# Mutating an antibody Fv against a copper chaperone

The target is a copper chaperone from Pseudomonadota: MLNLHVTGMTCGHCEAAVTRAIHSVDPLAEVTVNRAAERVTVDSPADPEAVRRAIEDEGYGASQAA

The starting Fv, numbered sequentially along each chain: VH: QVQLVQSGAEVKKPGSSVKVSCKASGGNILDNVLSWVRQAPGQGLEWMGWILPFYDFANYAQKFQGRVIITADESSNTAYMELNSLKSEDTAVYYCAKPPDTGSSTTTKSGYNGIAIWGQGTMVTVSS VL: DIVLTQTPLSLPVSLGDQASISCRSSQSLLASNGSTYFHWYLQKPGQSPKLLIYKVSNRASGVPDRFSGSGSGTDFTLKISRVEAEDLGVYFCSQKLTADDITFGAGTKLELK

Modelled complex:
């Protein structure tokens, strides 16, 4: 389970955009977006760094949460 | 809980095609991945492919590339699997299957935690 | 392709016996995120498959605690502490390490002696 701290999700469209970015890496990734908590949880065998970079490429801040 | 109800048994000749339907009730066909798996009589399970209906995106096992088409129809809440150029070895029970619905719009499920919901199966017999 | 090899293919038992079914993967199923996407299914006669154990050791909803899964890497085991009549059927192991490679073992038939 990959837990990300994702910043810059300021509107309702951001949840879908982050999800699409993750699905560009793994279309079967199980994604939970909590915009209020700035938290994204990803369950996928894909490379965690590739997932993080895909989110950043859409213009969001992304780092692994503790 | 979502239920998957499949179309009835079919008898087909070699060289023809079959299209099996899988209707979801108590849930939305668009919400998650839906897989097709078949089982020849007395044999094990063989994955054929999956569809992500929300993205209208299907992926197929290499063995079935070029012969299988998996689609979904949002308005009827139904998925379809079409298998072309049938051979006697295609005689099998065909299942549609999906992960359970979460009830949450902020969570997607794709079956990495196993596939809990299975249709009742559709027997397709290919004989001359 | 990841090949799953189940042993035995047939397991005759008496009710109340302990049973053990093995599944071996042709390559490690440990993903880079530390998860192992390995599952067990039971197909009772005349029924669709049912998810029994997911991610190696987690029982699916409604599965009795006499079922337990274990293993790592390439070697996995399903155990039934006391076989009941409702447990008879064919057990399949399964893996999904990548989005486009889902494979099943050939099955282990649990049947009465």
């Amino acid at each position: 389970m990959l837990n990300l701290h994702v910043t810059g999700m300021t509107c309702g469209h951001c949840e879908a955009a982050v999800t699409r970015a993750i699905h560009s890496v793994d279309p079967l990734a199980e994604v939970t977006v909590n915009r209020a908590a700035e938290r994204v949880t990803v369950d996928s065998p894909a490379d965690p760094e590739a997932v993080r970079r895909a989110i950043e490429d859409e213009g969001y801040g992304a780092s692994q949460a503790a | 809980q979502v239920q998957l109800v499949q179309s009835g048994a079919e008898v087909k000749k070699p060289g023809s095609s079959v299209k099996v339907s899988c209707k979801a009730s108590g849930g939305n066909i668009l919400d998650n991945v839906l897989s097709w798996v078949r089982q020849a009589p007395g044999q094990g399970l063989e994955w054929m492919g999956w569809i992500l209906p929300f993205y209208d995106f299907a992926n197929y096992a290499q063995k079935f590339q070029g012969r299988v088409i998996i689609t979904a129809d949002e308005s009827s809440n139904t998925a379809y699997m079409e298998l072309n150029s049938l051979k006697s070895e295609d005689t099998a029970v065909y299942y549609c299957a999906k992960p359970p619905d979460t009830g949450s719009s902020t969570t997607t499920k794709s079956g990495y935690n196993g596939i809990a919901i299975w249709g009742q199966g559709t027997m397709v017999t290919v004989s001359s | 392709d990841i090949v799953l090899t189940q042993t035995p293919l047939s397991l005759p038992v008496s009710l109340g016996d302990q049973a053990s079914i093995s599944c071996r993967s042709s390559q490690s199923l440990l993903a880079s995120n530390g998860s192992t996407y390995f599952h067990w299914y039971l197909q009772k006669p005349g029924q669709s498959p049912k998810l029994l154990i997911y991610k190696v050791s987690n029982r699916a909803s409604g599965v009795p605690d006499r079922f337990s899964g274990s293993g790592s890497g390439t070697d996995f085991t399903l155990k039934i502490s006391r076989v009941e009549a409702e447990d008879l059927g064919v057990y399949f192991c399964s893996q999904k390490l990548t989005a486009d490679d889902i494979t099943f073992g050939a099955g282990t038939k649990l049947e009465l002696k």

Every structure and binding outcome here comes from prediction, not measurement.

## CDR-H3, CDR-L1 and their neighbours

With heavy-chain Y55R/Y112N and light-chain S35D/L97G, predicted binding is impaired. In the starting design, heavy-chain Y55 hydrogen-bonds to target H23, while Y112 in CDR-H3 hydrogen-bonds to target D26 and rests against target L28, E30, S44 and P45. The two light-chain residues only graze the target. Losing the tyrosines is a plausible cause, but the variant has no reliable pose and the mutations cannot be separated. The starting design remains the current lead.

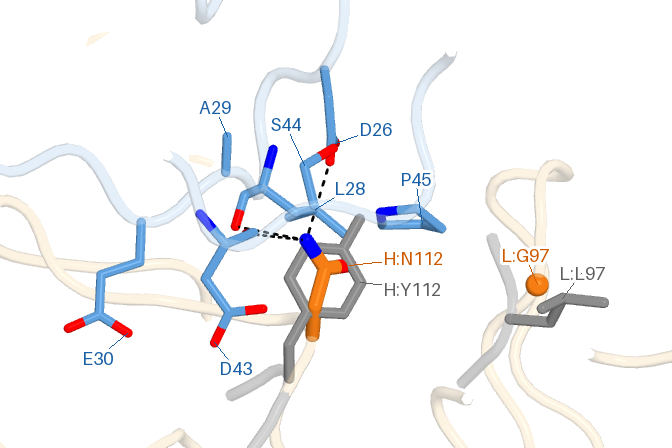
Heavy-chain Y112N and light-chain L97G near target D26, L28, E30 and P45, with old side chains gray, new ones orange and target residues blue. The close-ups each come from a single predicted structure, whose polar contacts are dashed; the description keeps to bonds found in a majority of the models.

Built from the current lead, the heavy-chain W50Y/Y55F/T108W/Y112G variant is predicted to bind neither more strongly nor more weakly. Glycine gives up the broad contacts of Y112, and the Fv shifts. Heavy-chain position 50 moves from target L28 to P27, F55 lies against target R20 and S24, and W108 meets target E15 while pairing its backbone with target V33. The new contacts may offset the lost ones. These mutations are not kept.

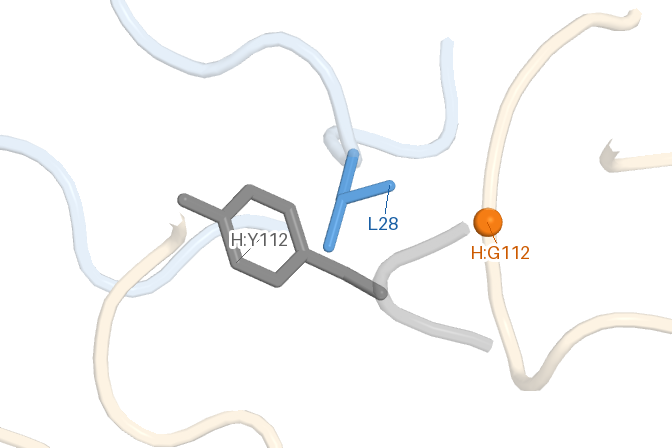
Heavy-chain Y112G beside target L28, with the old binder laid onto the new pose.

Given light-chain Y37E, predicted binding drops sharply. This CDR-L1 tyrosine hydrogen-bonds to target D43 and lies against target S44 and P45. Glutamate removes the ring and would put a negative charge beside the aspartate. That is a likely explanation, although the variant cannot be placed with confidence.

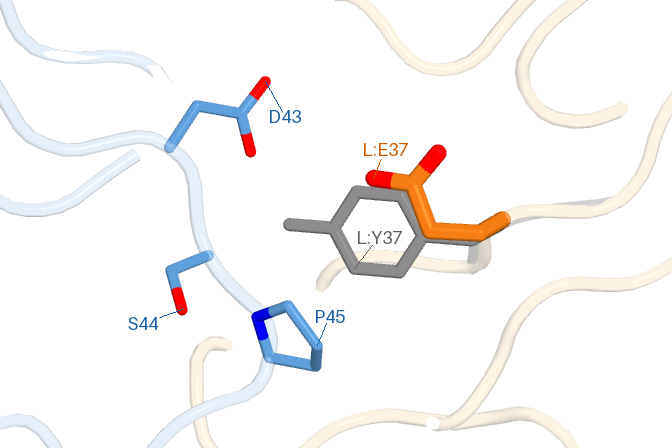
Light-chain Y37E laid onto the earlier pose, beside target D43, S44 and P45.

Once heavy-chain T106G is introduced, the modelled interaction persists at about the same strength. This CDR-H3 position loses its backbone pairing with target V33. Backbone hydrogen bonds from heavy-chain residues 110–112 to target E30 also disappear, while heavy-chain S110 settles against that glutamate. The contacts do not explain why the losses cost so little, and the current lead stays.

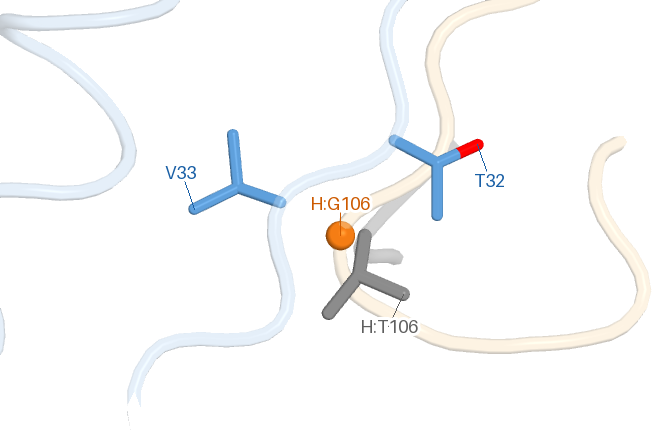
Heavy-chain T106G beside target T32 and V33.

As a variant of the current lead, heavy-chain T107I/S110G with light-chain S32G/Y37S is a weaker predicted binder. It removes the hydroxyls through which heavy-chain T107 bonds to target T32 and S110 to the backbone of target L28. It also removes the light-chain Y37 ring, whereas light-chain S32 only skims target residues 45–48. With no dependable pose, the blame cannot be assigned.

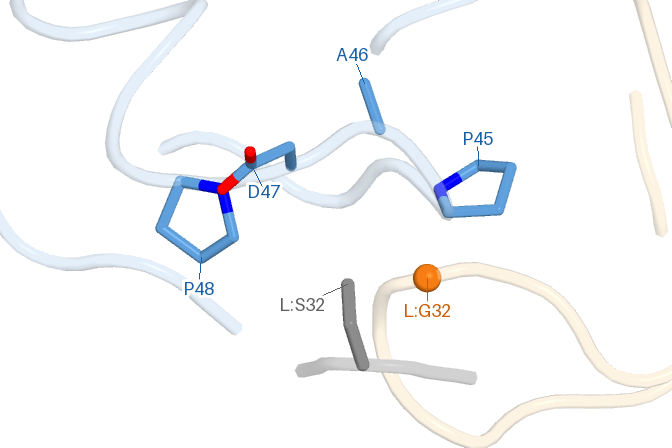
Light-chain S32G near target P45, A46, D47 and P48.

Under heavy-chain Y112F alone, computed binding is impaired. Phenylalanine keeps the ring but lacks the hydroxyl that can bond to target D26, and no convincing pose emerges. This suggests that the hydroxyl matters in the starting arrangement, although the shifted variant containing Y112G manages without it.

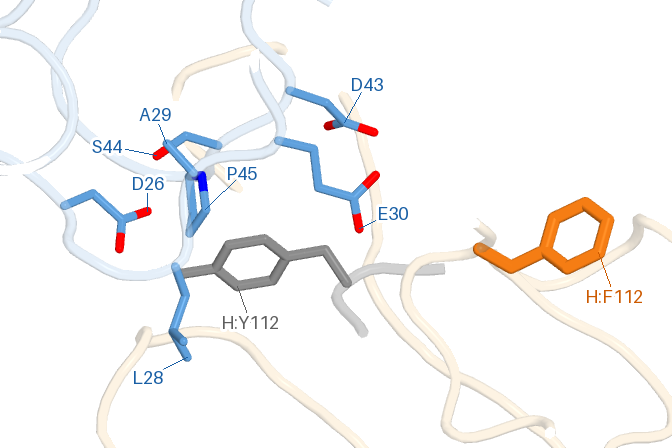
Heavy-chain Y112F laid onto the earlier pose, near target D26, L28, E30 and P45.

## Around the target's D26–L28 loop

The light-chain K96R variant, built from the current lead, is predicted to be the stronger binder. The CDR-L3 lysine only brushes target L28. Arginine forms a salt bridge with target D26, hydrogen-bonds to the backbone of target L28 and lies against target L28 and P45. Its broad guanidinium group probably suits a site offering both a carboxylate and a backbone carbonyl.

The pose also shifts. Heavy-chain W50 and L52 leave target L28, and F57 leaves target P27, while heavy-chain Y55 gains target R20 and light-chain A99 gains target P27. Heavy-chain Y112 now makes little contact. This variant becomes the current lead.

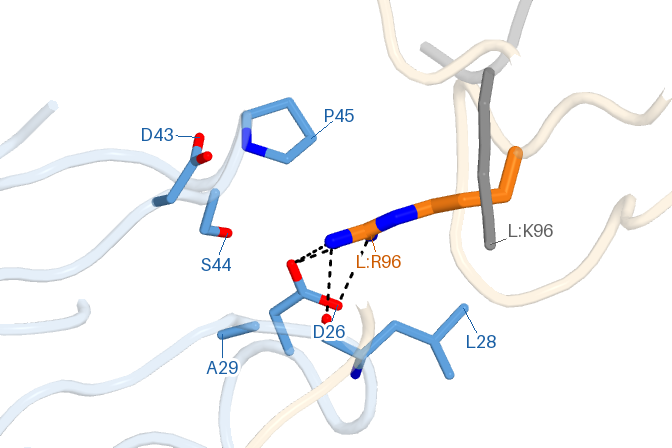
Light-chain K96R among target D26, L28 and P45.

Given heavy-chain N32F/K109E/Y112F and light-chain A99S, predicted binding drops. Heavy-chain K109 forms a salt bridge with target E30, and its glutamate replacement makes no lasting contact, perhaps through repulsion. Light-chain S99 keeps target P27 but loses L28. Heavy-chain positions 32 and 112 contribute little contact before or after. The charge reversal is a reasonable suspect, but it is not tested alone.

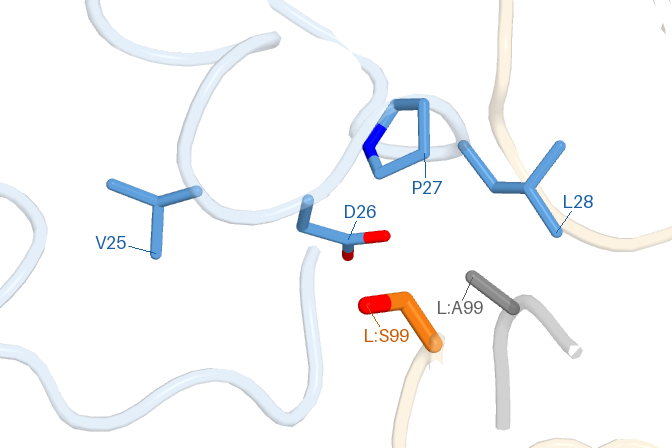
Light-chain A99S beside target V25, D26, P27 and L28.

Once heavy-chain L52S is introduced, the modelled interaction weakens greatly. This CDR-H2 leucine sits against target H23 and P27, and the smaller, polar serine holds neither. Light-chain R96 also loses its bond to the backbone of target L28, and light-chain A99 loses target P27. The leucine therefore seems to help seat the target loop against both chains.

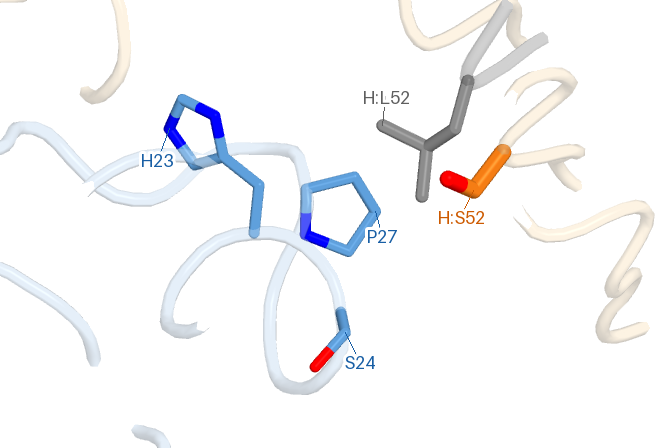
Heavy-chain L52S near target H23, S24 and P27.

As a variant of the current lead, light-chain R96A is a far weaker predicted binder. Alanine loses the salt bridge to target D26 and all the arginine's other contacts. The Fv shifts and recovers some starting contacts, including heavy-chain W50 with target L28 and heavy-chain F57 with target P27, but these apparently cannot compensate.

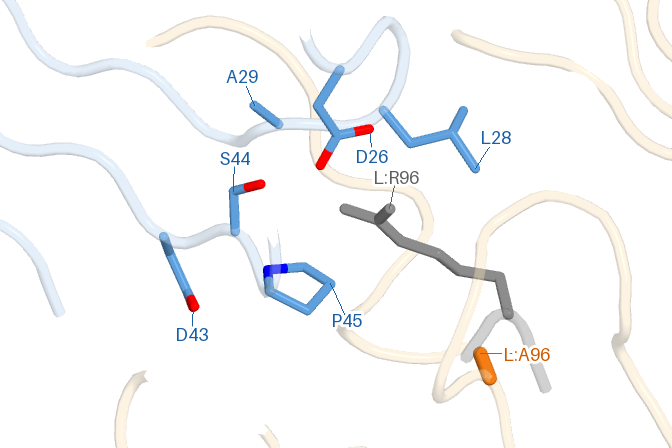
Light-chain R96A near target D26, L28 and P45.

With light-chain R96L, predicted binding is impaired. Leucine only grazes target L28 and cannot make the arginine's polar bonds. Heavy-chain T108 gains contact with target H23 and heavy-chain S110 bonds to target E30, which may explain why the loss is smaller than with alanine. Hydrophobic bulk seems insufficient here, and the current lead keeps R96.

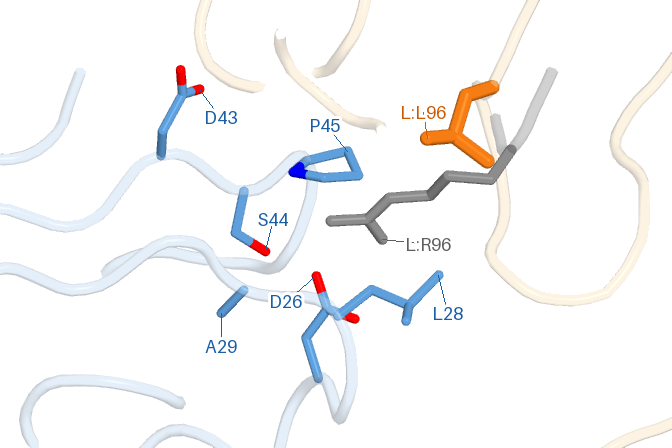
Light-chain R96L near target D26, L28 and P45.

## The target's strands and adjoining surfaces

The heavy-chain T108V variant of the current lead is predicted to be the weaker binder. Threonine here only skims target E15 and residues 31–33, whereas valine rests against target H23. The two are similar in size, so the missing hydroxyl may matter, but the contacts offer no clear explanation.

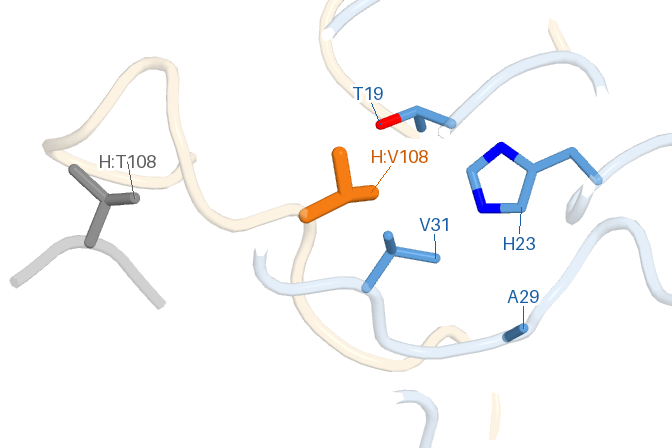
Heavy-chain T108V near target T19, H23, A29 and V31, with the old binder laid onto the new pose.

Given heavy-chain P100E/S110T/Y112R/N113F, predicted binding rises. Two CDR-H3 positions that had only glancing contacts now engage. T110 lies against target T19 and pairs its backbone with target V31, and R112 forms a salt bridge with target E30. The unchanged heavy-chain T108 gains a hydrogen bond to target E15.

Threonine's preference for extended backbones may favor the strand pairing, and arginine complements the glutamate's charge. Heavy-chain E100 and F113 make no persistent target contact but could shape the loop, so no single mutation earns the credit. All four are carried into the current lead.

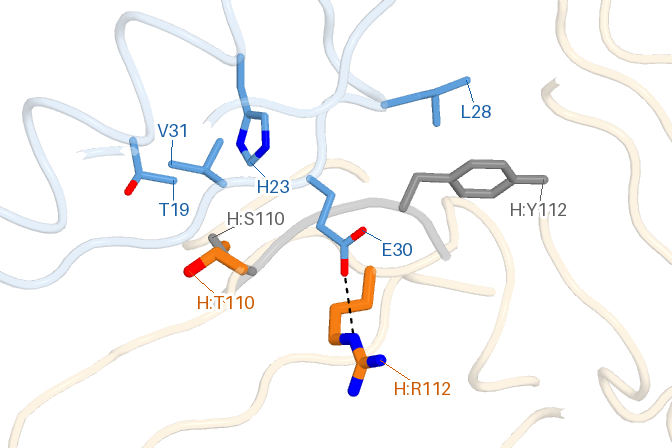
Heavy-chain S110T/Y112R near target T19, E30 and V31.

Once heavy-chain V33F/T110W and light-chain R96D/A99S are introduced, the computed interaction weakens severely. There is no trustworthy pose to inspect. Aspartate would put a like charge where light-chain R96 pairs with target D26. The larger heavy-chain residues may crowd target P27 and T19, and serine adds polarity where light-chain A99 meets target P27 and L28. Any of these could contribute.

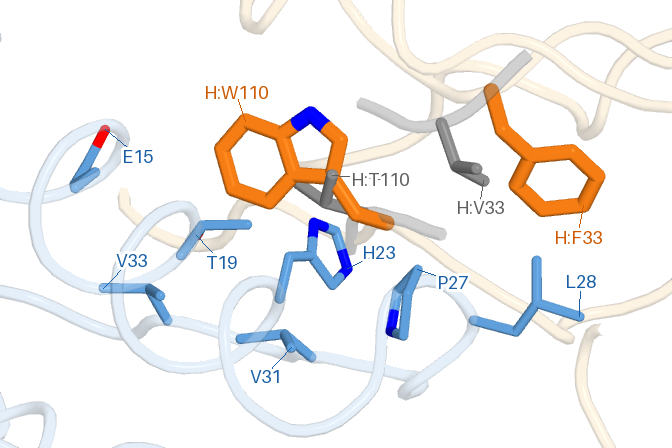
Heavy-chain V33F/T110W near target T19, H23, P27 and V31.

As a variant of the current lead, heavy-chain D31A/K109G with light-chain Y37I/I102Y is a much weaker predicted binder. It too cannot be placed reliably. Heavy-chain D31 has no stable contact to lose, but K109 rests against target T32. Light-chain I102 meets target L28, where tyrosine may fit poorly. Light-chain Y37I removes hydrogen bonds to target D43 and the backbone of target S44, a likely cost given Y37E, though it is not isolated here.

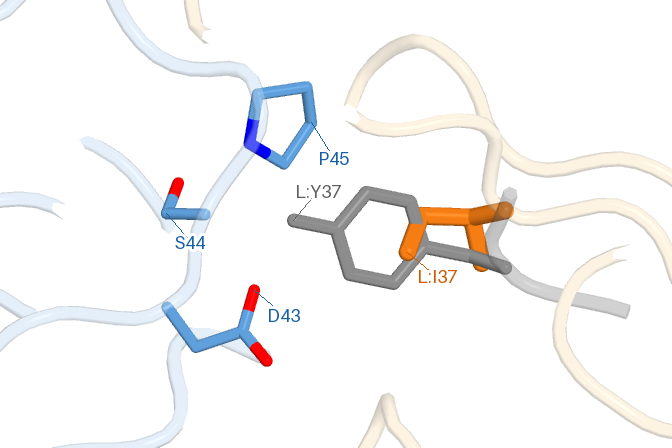
Light-chain Y37I beside target D43, S44 and P45.

## The whole interface

The best design combines light-chain K96R with heavy-chain P100E/S110T/Y112R/N113F: VH: QVQLVQSGAEVKKPGSSVKVSCKASGGNILDNVLSWVRQAPGQGLEWMGWILPFYDFANYAQKFQGRVIITADESSNTAYMELNSLKSEDTAVYYCAKPEDTGSSTTTKTGRFGIAIWGQGTMVTVSS VL: DIVLTQTPLSLPVSLGDQASISCRSSQSLLASNGSTYFHWYLQKPGQSPKLLIYKVSNRASGVPDRFSGSGSGTDFTLKISRVEAEDLGVYFCSQRLTADDITFGAGTKLELK

It is predicted to bind far better than the starting Fv, with moderate confidence in the modelled interface.

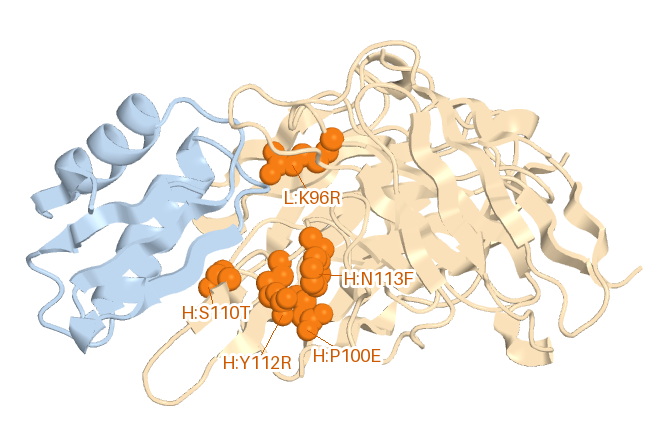
The final complex, with the target pale blue, the binder pale orange and side chains that differ from the start as orange spheres.

The predictions favor a binder that meets the target's acidic residues with positive charges and hydrogen-bond donors while covering its P27–L28 patch with nonpolar side chains. Single mutations give the clearest support to arginine at light-chain 96 facing target D26, tyrosine at light-chain 37 facing target D43–P45, and leucine at heavy-chain 52 against target H23 and P27. Light-chain K55 also pairs with target D43, though it is never varied.

In CDR-H3, the predictions favor backbone pairing with target V31 and V33, and threonine over valine at heavy-chain 108. Heavy-chain T110 against target T19 and R112 against target E30 are supported only as part of a group. The changes to avoid, by these predictions, are acidic residues opposite target D26 or D43, a small polar residue at heavy-chain 52 and nonpolar replacements for light-chain R96.